An isoleucine in a surface loop, flanked by a lysine and a leucine, marked this site on a DUF4488 domain-containing protein from Bacteroidota. A 68-residue helical minibinder was modelled against it. Structures and the direction of each binding change came from computation, and no measurement confirmed them.

Target sequence: MKNRLKAFWTLLGLSILQLQSFAQTPNFSGTWVLNLAKSQLEHKPDGLTSSVFVIKQEGDKFRLTRYHIFGDKKKKISFKMTADGKTRPVKILFKGKLENKENSLLATIWGKNFSNIVNYKNGANQHEFIADEVFTGLPQNHHNIWVFDRELQD

Starting binder: DEVDDYEEKLEELAEKSKVGDEVMQKLWDSEEIDSLYFNNNPEDKKKLKKKLKKTIKDLEKQIKKEKQ

Backbone model:
Amino acid sequence: MKNRLKAFWTLLGLSILQLQSFAQTPNFSGTWVLNLAKSQLEHKPDGLTSSVFVIKQEGDKFRLTRYHIFGDKKKKISFKMTADGKTRPVKILFKGKLENKENSLLATIWGKNFSNIVNYKNGANQHEFIADEVFTGLPQNHHNIWVFDRELQD
Amino acid sequence: DEVDDYEEKLEELAEKSKVGDEVMQKLWDSEEIDSLYFNNNPEDKKKLKKKLKKTIKDLEKQIKKEKQ
Repeated sequence: MKNRLKAFWTLLGLSILQLQSFAQTPNFSGTWVLNLAKSQLEHKPDGLTSSVFVIKQEGDKFRLTRYHIFGDKKKKISFKMTADGKTRPVKILFKGKLENKENSLLATIWGKNFSNIVNYKNGANQHEFIADEVFTGLPQNHHNIWVFDRELQD
Repeated sequence: DEVDDYEEKLEELAEKSKVGDEVMQKLWDSEEIDSLYFNNNPEDKKKLKKKLKKTIKDLEKQIKKEKQ
């Protein structure tokens, strides 16, 4: 059992390296935990103690489930987008597009009175994930650089 | 269950129906839905969930009709 699991993860690692050799957008699939000490949040949500991103990428399909953690309480939101650069509805009151870039995914999501542009990329290595967010809207425009570490499995 | 879960279901069903884009556009255009969504209080949240649930049921019925 243990040896089969190690071989499986080794094969997944080699497959990811093969995709990088072809200059494809990185696959950010995984569970990512906010590293506040490395983050630069111009506008941090009041009472936020942590955040978890669960990302599933399959081809051009991208699903993000975000949990904002306020002490012992969680607030969940999920986004489903296709990385083809086409504008589509997101949730019931937003629109958005997701674009493959050379080493990142660029998400643009907007409503009637705001826009949010987030560049998703790796940090120093594949165990670090960055959401580089530029928000335009009320009450104030802001720039947040969210840094996440890949969650270690227990 | 949260508003997020109903939104996710609606997005899924809208992809399966010929009228899905029209349904989602009507939700986008609704001043009532906009108000219920952004007022952020328990009563409006409950009303929003009821409206989304009805829309889900109607779309499920429409999908069944499209398969006949």

The binder's Met24, Leu27, Trp28, Tyr37, Phe38 and Leu52 gathered around the target's loop residues Ile92 and Leu93. Acidic side chains on binder helix 1 paired with target Arg63, Lys76, Lys80 and Lys91. Each mutant was made from the current lead, initially this design, and compared with it.

## Positions 28 and 33

The first mutant combined Trp28 to Glu in helix 2 with Ile33 to Met in helix 3. Trp28 had rested against target Leu93, Phe94, Lys95 and Lys112, while Ile33 only grazed the loop. The modelled interaction got weaker, and neither edit was kept. No reliable binding arrangement emerged, perhaps because glutamate could not cover the surface that a broad indole ring had.

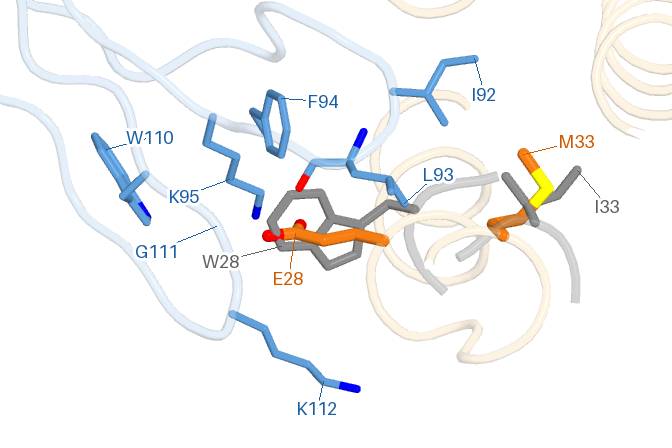
Trp28 to Glu and Ile33 to Met near target Leu93, Phe94 and Lys112, with old side chains gray, new ones orange and target residues blue. The close-ups each come from a single predicted structure, whose polar contacts are dashed; some don't hold up in repeat predictions, and the text doesn't count them.

## Positions 10 and 52

Leu10 to Lys in helix 1 came with Leu52 to Ile in helix 4. Both leucines had touched target Ile92, Leu10 only lightly. The pair was expected to hurt and was dropped. The binder's placement became uncertain, possibly reflecting the cost of a charge beside a hydrophobic side chain.

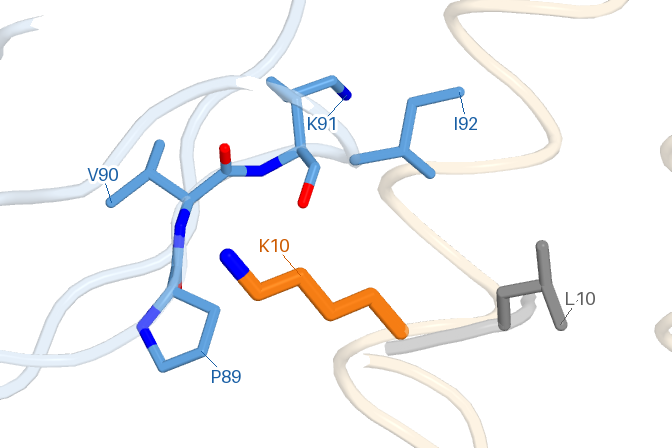
Leu10 to Lys, overlaid on the earlier pose, near target Lys91 and Ile92.

## Positions 4 and 7

Asp4 to Asn and Glu7 to Asp both altered helix 1. Asp4 had formed salt bridges with target Lys76 and Lys91 and hydrogen bonds with Ser78, while Glu7 had hydrogen-bonded to the target's Ile92 backbone. With a weaker modelled interaction and no dependable pose, the mutant was set aside. Lost charge, shorter reach or both could have been responsible.

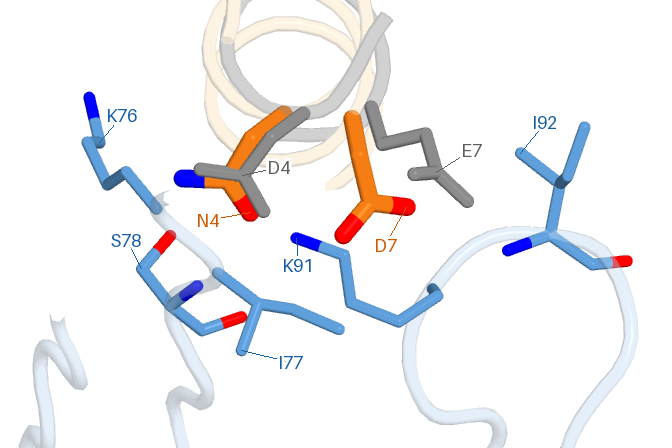
Asp4 to Asn and Glu7 to Asp, overlaid on the earlier pose, near target Lys76, Ser78, Lys91 and Ile92.

## Positions 4 and 34

Asp4 to Glu lengthened the acid that paired with target Lys76 and Lys91, and Asp34 to Gln replaced a helix 3 residue that brushed target Leu93 and Lys112. The modelled interaction got stronger, making this the current lead.

Glu4 held on to target Lys91 and the Ser78 backbone, although it and binder Asp5 lost their salt bridges to Lys76. Gln34 settled against target Leu93 and Lys112, and binder Leu10 against Ile92. The extra packing may have outweighed the losses, but neither edit was tested alone.

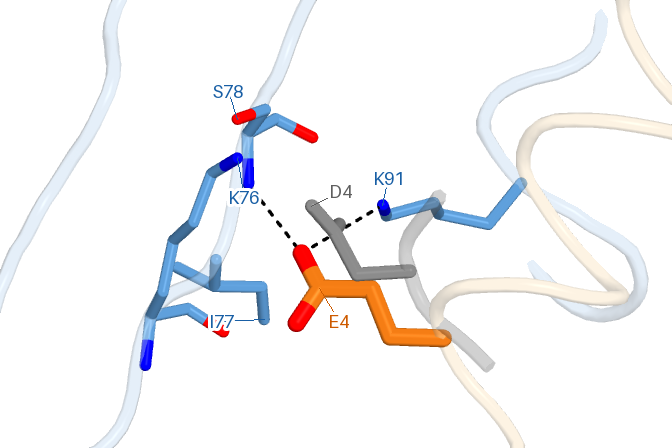
Asp4 to Glu beside target Lys76, Ile77, Ser78 and Lys91.

## Positions 4 and 11

Glu4 to Met was paired with Glu11 to Asp, also in helix 1. Both glutamates had engaged target Lys91, Glu4 by a salt bridge and Glu11 by packing and a hydrogen bond to its backbone. This was expected to hurt greatly and was discarded. No convincing complex formed, plausibly because one acid was removed and the other shortened.

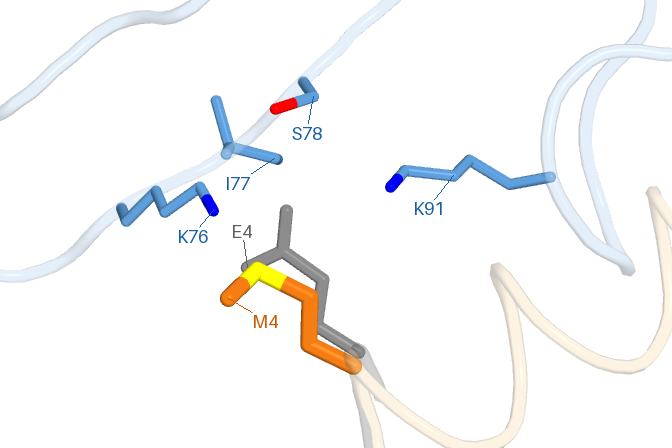
Glu4 to Met, overlaid on the earlier pose, near target Lys76, Ser78 and Lys91.

## Positions 11 and 34

Glu11 to Asp returned alongside Gln34 to Tyr, altering contacts with target Lys91 and with Leu93 and Lys112, respectively. The modelled interaction became much weaker, so the current lead stood. Without a trustworthy pose, the effects of shorter reach and added bulk could not be told apart.

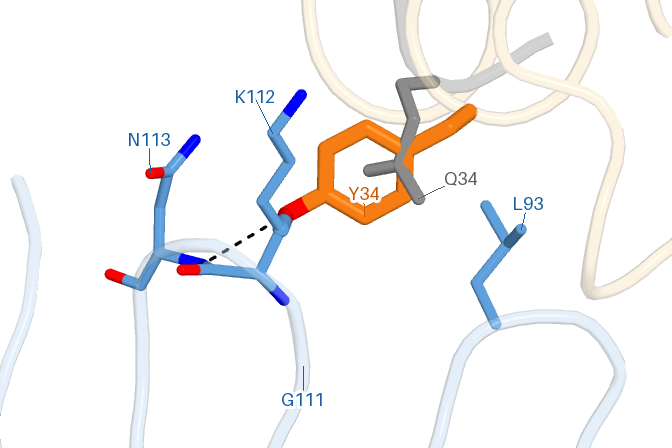
Gln34 to Tyr near target Leu93 and Lys112.

## Position 24

Met24 to Leu changed one helix 2 residue lying against target Ile92. Alone, it was expected to hurt badly, and methionine stayed. The binder could not be placed reliably, suggesting that a branched side chain fitted poorly where a slender, flexible one had sat.

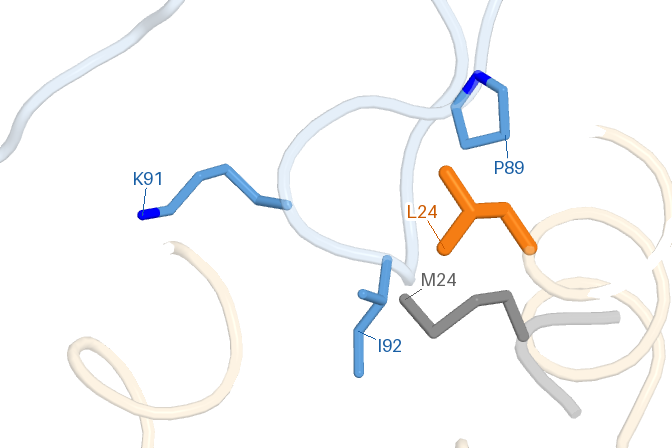
Met24 to Leu near target Pro89, Lys91 and Ile92.

## Positions 25 and 34

Gln25 to Phe, in helix 2, accompanied Gln34 to Met. Gln25 had skimmed target Lys95, and Gln34 had leaned on Leu93 and Lys112. A far weaker modelled interaction ruled the mutant out. Its pose was unresolved, though losing two polar amides near target lysines may have been unfavorable.

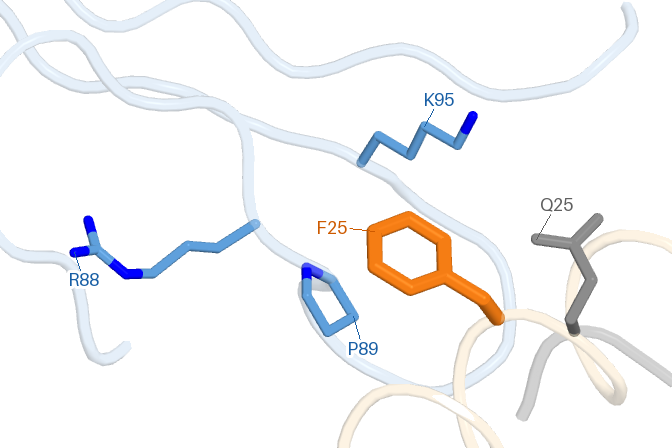
Gln25 to Phe near target Arg88, Pro89 and Lys95.

## Positions 11 and 34 again

Glu11 to Gln neutralized a residue touching target Lys91, while Gln34 to Met again changed the neighbor of target Leu93 and Lys112. Together they were expected to hurt severely, and neither was retained. The model offered no dependable contacts to explain why.

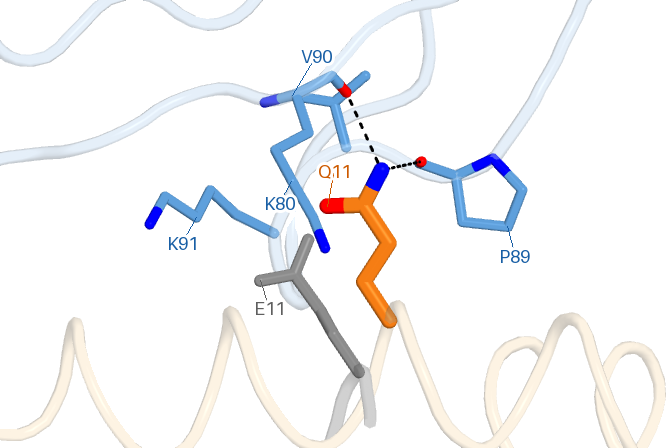
Glu11 to Gln near target Lys80, Pro89 and Lys91.

## Position 11

Glu11 to Val exchanged the side chain hydrogen-bonded to the target's Lys91 backbone for a small hydrophobic one. The modelled interaction got much stronger, and this mutant became the current lead.

Val11 nestled against target Pro89 and Lys91. Binder Met24 also reached Pro89, and Glu8 gained salt bridges with target Arg63 and Lys80, although Leu10 eased away from target Ile92 and Gln34 from Lys112. Compact nonpolar packing apparently suited this spot better than a hydrogen bond that had to compete with water.

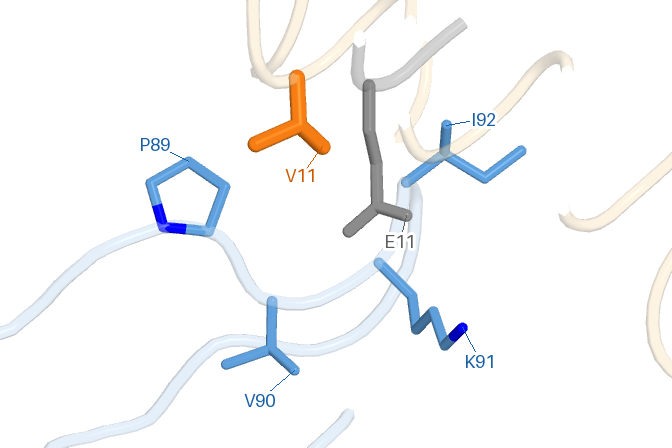
Glu11 to Val beside target Pro89, Val90, Lys91 and Ile92.

## Positions 27 and 33

Leu27 to Tyr in helix 2 and Ile33 to Leu changed residues then resting on target Ile92 and Leu93, respectively. The combination was expected to hurt greatly and went no further. Tyr27 still met Ile92, but Leu33 hardly reached Leu93, and binder Glu8 lost target Arg63. The fit around the loop probably depended on side-chain shape.

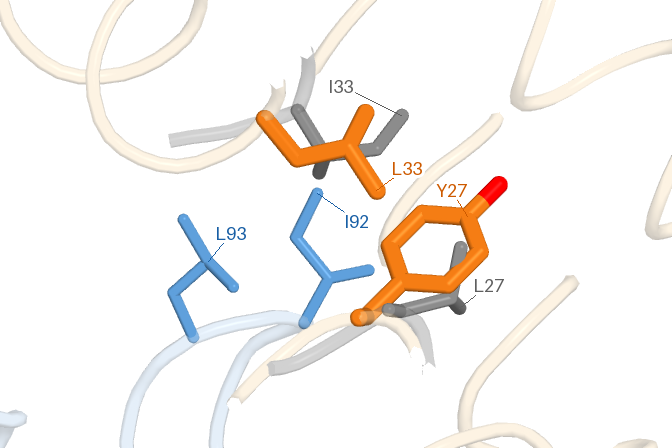
Leu27 to Tyr and Ile33 to Leu beside target Ile92 and Leu93.

## Positions 7 and 29

Glu7 to Arg came with Asp29 to Pro in helix 2. Glu7 had lain against target Lys91 and Ile92, while Asp29 scarcely met Lys112. The modelled interaction weakened sharply, leaving the current lead in place. No clear pose emerged. Arginine may have sacrificed the bond to the target's backbone, and proline can disrupt a helix.

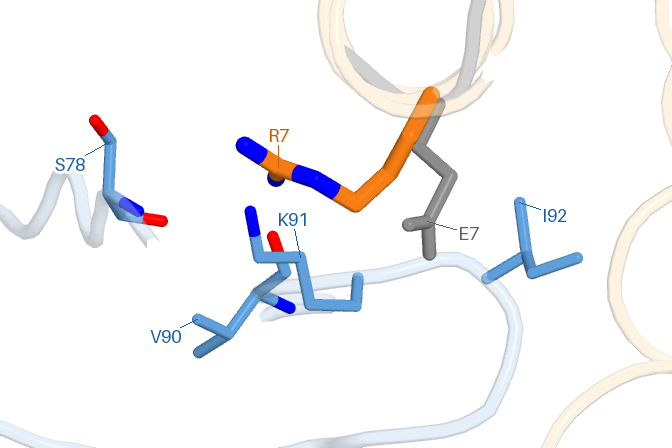
Glu7 to Arg, overlaid on the earlier pose, near target Lys91 and Ile92.

## Positions 11 and 37

Val11 to Trp was joined by Tyr37 to Ile in helix 3. Val11 had touched target Pro89 and Lys91, and Tyr37 had spanned Ile92, Leu93 and Phe94. Expected to hurt badly, both edits were dropped. The pose was uncertain, but one edit could have crowded a snug space while the other left a gap.

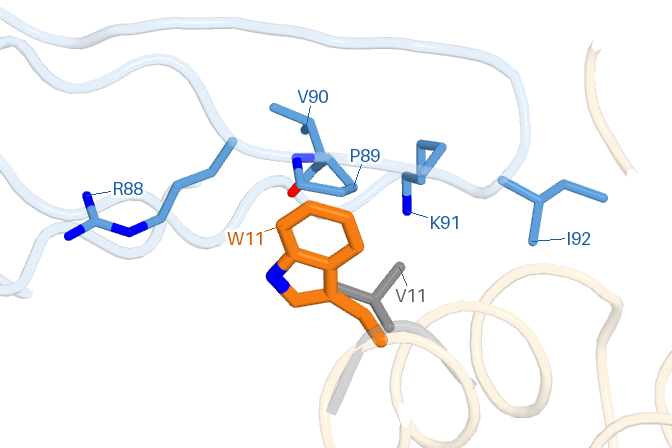
Val11 to Trp, overlaid on the earlier pose, near target Pro89 and Lys91.

## Positions 8 and 29

Glu8 to Tyr replaced the partner of target Arg63 and Lys80, and Asp29 to Glu extended a marginal neighbor of target Lys112. The modelled interaction got weaker, so neither was kept. Tyr8 lay against target Lys80 and hydrogen-bonded to the Ser78 backbone, Glu29 stayed marginal, and binder Tyr37 lost target Phe94. The new contacts seemingly did not repay two lost salt bridges.

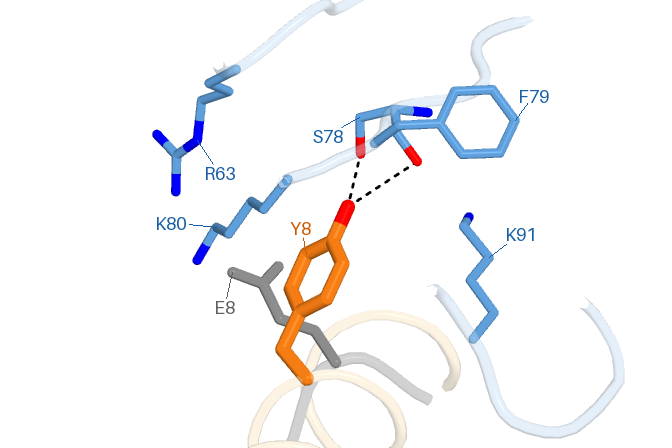
Glu8 to Tyr near target Arg63, Ser78 and Lys80.

## Position 15

Glu15 to Arg reversed a helix 1 charge that just reached target Arg88. The edit was expected to hurt and was rejected. Arg15 found no lasting partner, although binder Val11 gained target Ile92 and Gln34 regained Lys112. Repulsion from the basic target surface was a plausible cause.

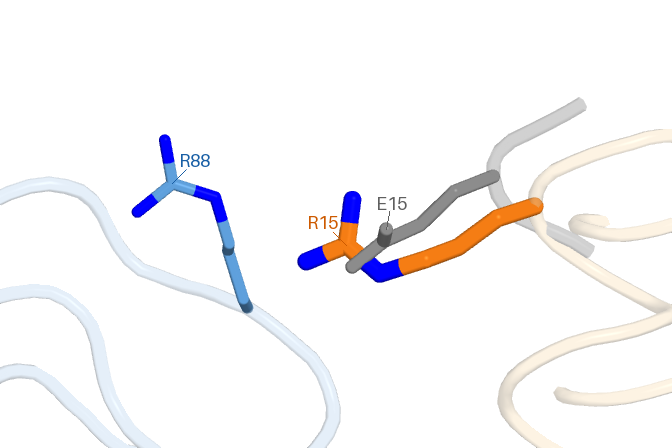
Glu15 to Arg near target Arg88.

## Positions 29 and 38

Asp29 to Lys, at the fringe of target Lys112, accompanied Phe38 to Lys, which replaced a helix 3 ring covering target Leu93 and Phe94. The modelled interaction became far weaker, and the current lead stayed.

Lys29 remained peripheral and Lys38 made no stable contact. Binder Glu7 lost its bond to the target's backbone and Tyr37 lost target Phe94, while Leu10 gained target Ile92 and Gln25 bonded to Lys95. Uncovering the hydrophobic patch probably contributed.

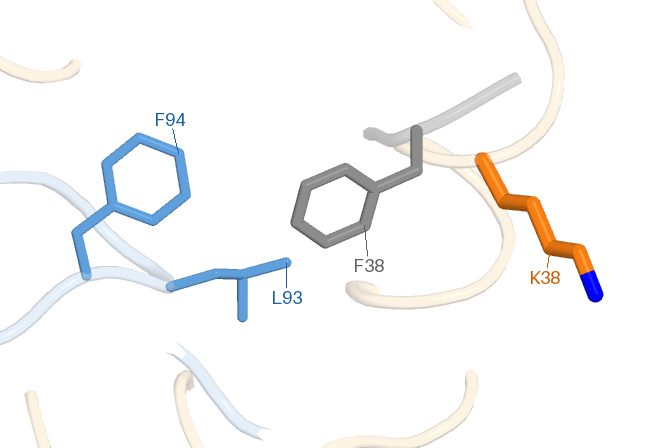
Phe38 to Lys near target Leu93 and Phe94.

## Position 7

Glu7 to Val removed the carboxylate that sat beside target Lys91 and bonded to the Ile92 backbone. This single edit was expected to hurt severely and was not kept. No reliable pose remained. Like the mutants carrying aspartate or arginine here, it suggested a need for both negative charge and reach.

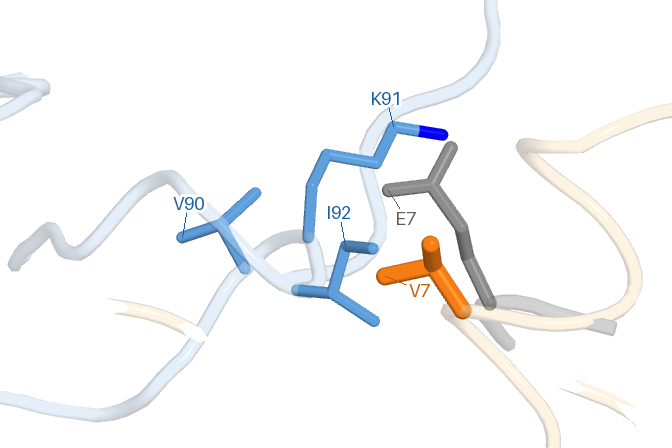
Glu7 to Val, overlaid on the earlier pose, near target Val90, Lys91 and Ile92.

## Positions 8 and 10

Glu8 to Asp shortened the acid bridging target Arg63 and Lys80, and Leu10 to Ile reshaped a residue grazing target Ile92. The modelled interaction got stronger, and both edits were kept.

Asp8 switched to target Lys91, Ile10 pressed against Ile92, and binder Glu4 added a salt bridge to target Lys76 and packing against Lys91. Helix 1 may have seated more closely, through either edit or both.

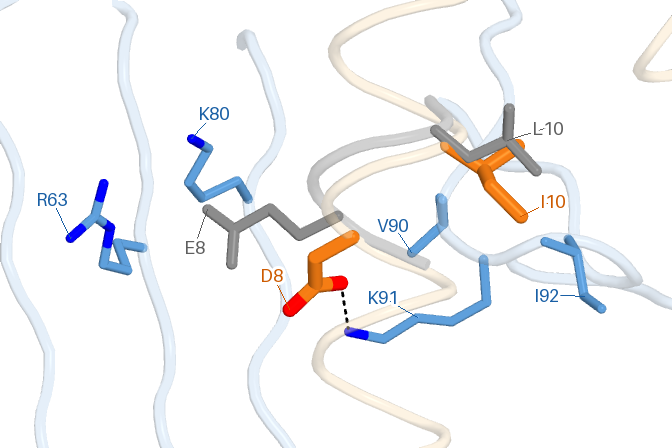
Glu8 to Asp and Leu10 to Ile near target Arg63, Lys80, Lys91 and Ile92.

## What the target wanted

That mutant was the best overall, with a far stronger modelled interaction than the start and a confidently predicted interface. It carried Asp4 to Glu, Glu8 to Asp, Leu10 to Ile, Glu11 to Val and Asp34 to Gln.

Final binder: DEVEDYEDKIVELAEKSKVGDEVMQKLWDSEEIQSLYFNNNPEDKKKLKKKLKKTIKDLEKQIKKEKQ

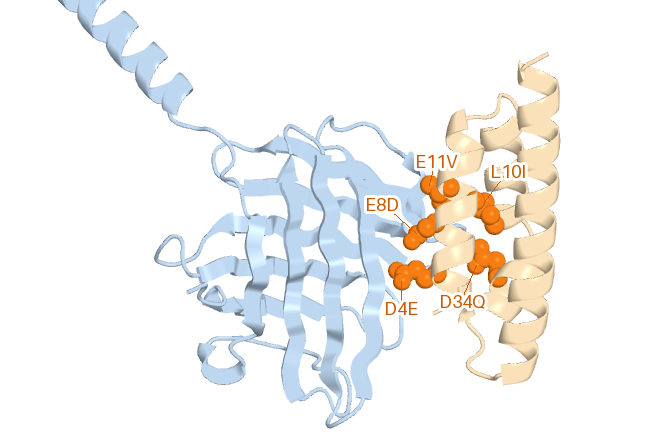
The final complex, with the target pale blue, the binder pale orange and side chains that differ from the start as orange spheres.

The predictions favored a closely fitted hydrophobic pocket for the target's loop. Binder Ile10, Met24, Leu27, Tyr37 and Leu52 enclosed target Ile92, while binder Trp28, Ile33, Tyr37, Phe38 and the polar Gln34 surrounded Leu93, with the three rings also covering target Phe94. On helix 1, they favored acids at positions 4 and 8 facing target lysines, glutamate at 7 reaching the Ile92 backbone, and a small hydrophobic residue at 11 against target Pro89.

Single edits argued most directly against valine at binder position 7, leucine at 24 and arginine at 15. Paired edits suggested, less firmly, avoiding charges in the pocket, the loss of its aromatic rings, and bulky replacements at 11, 27 or 34.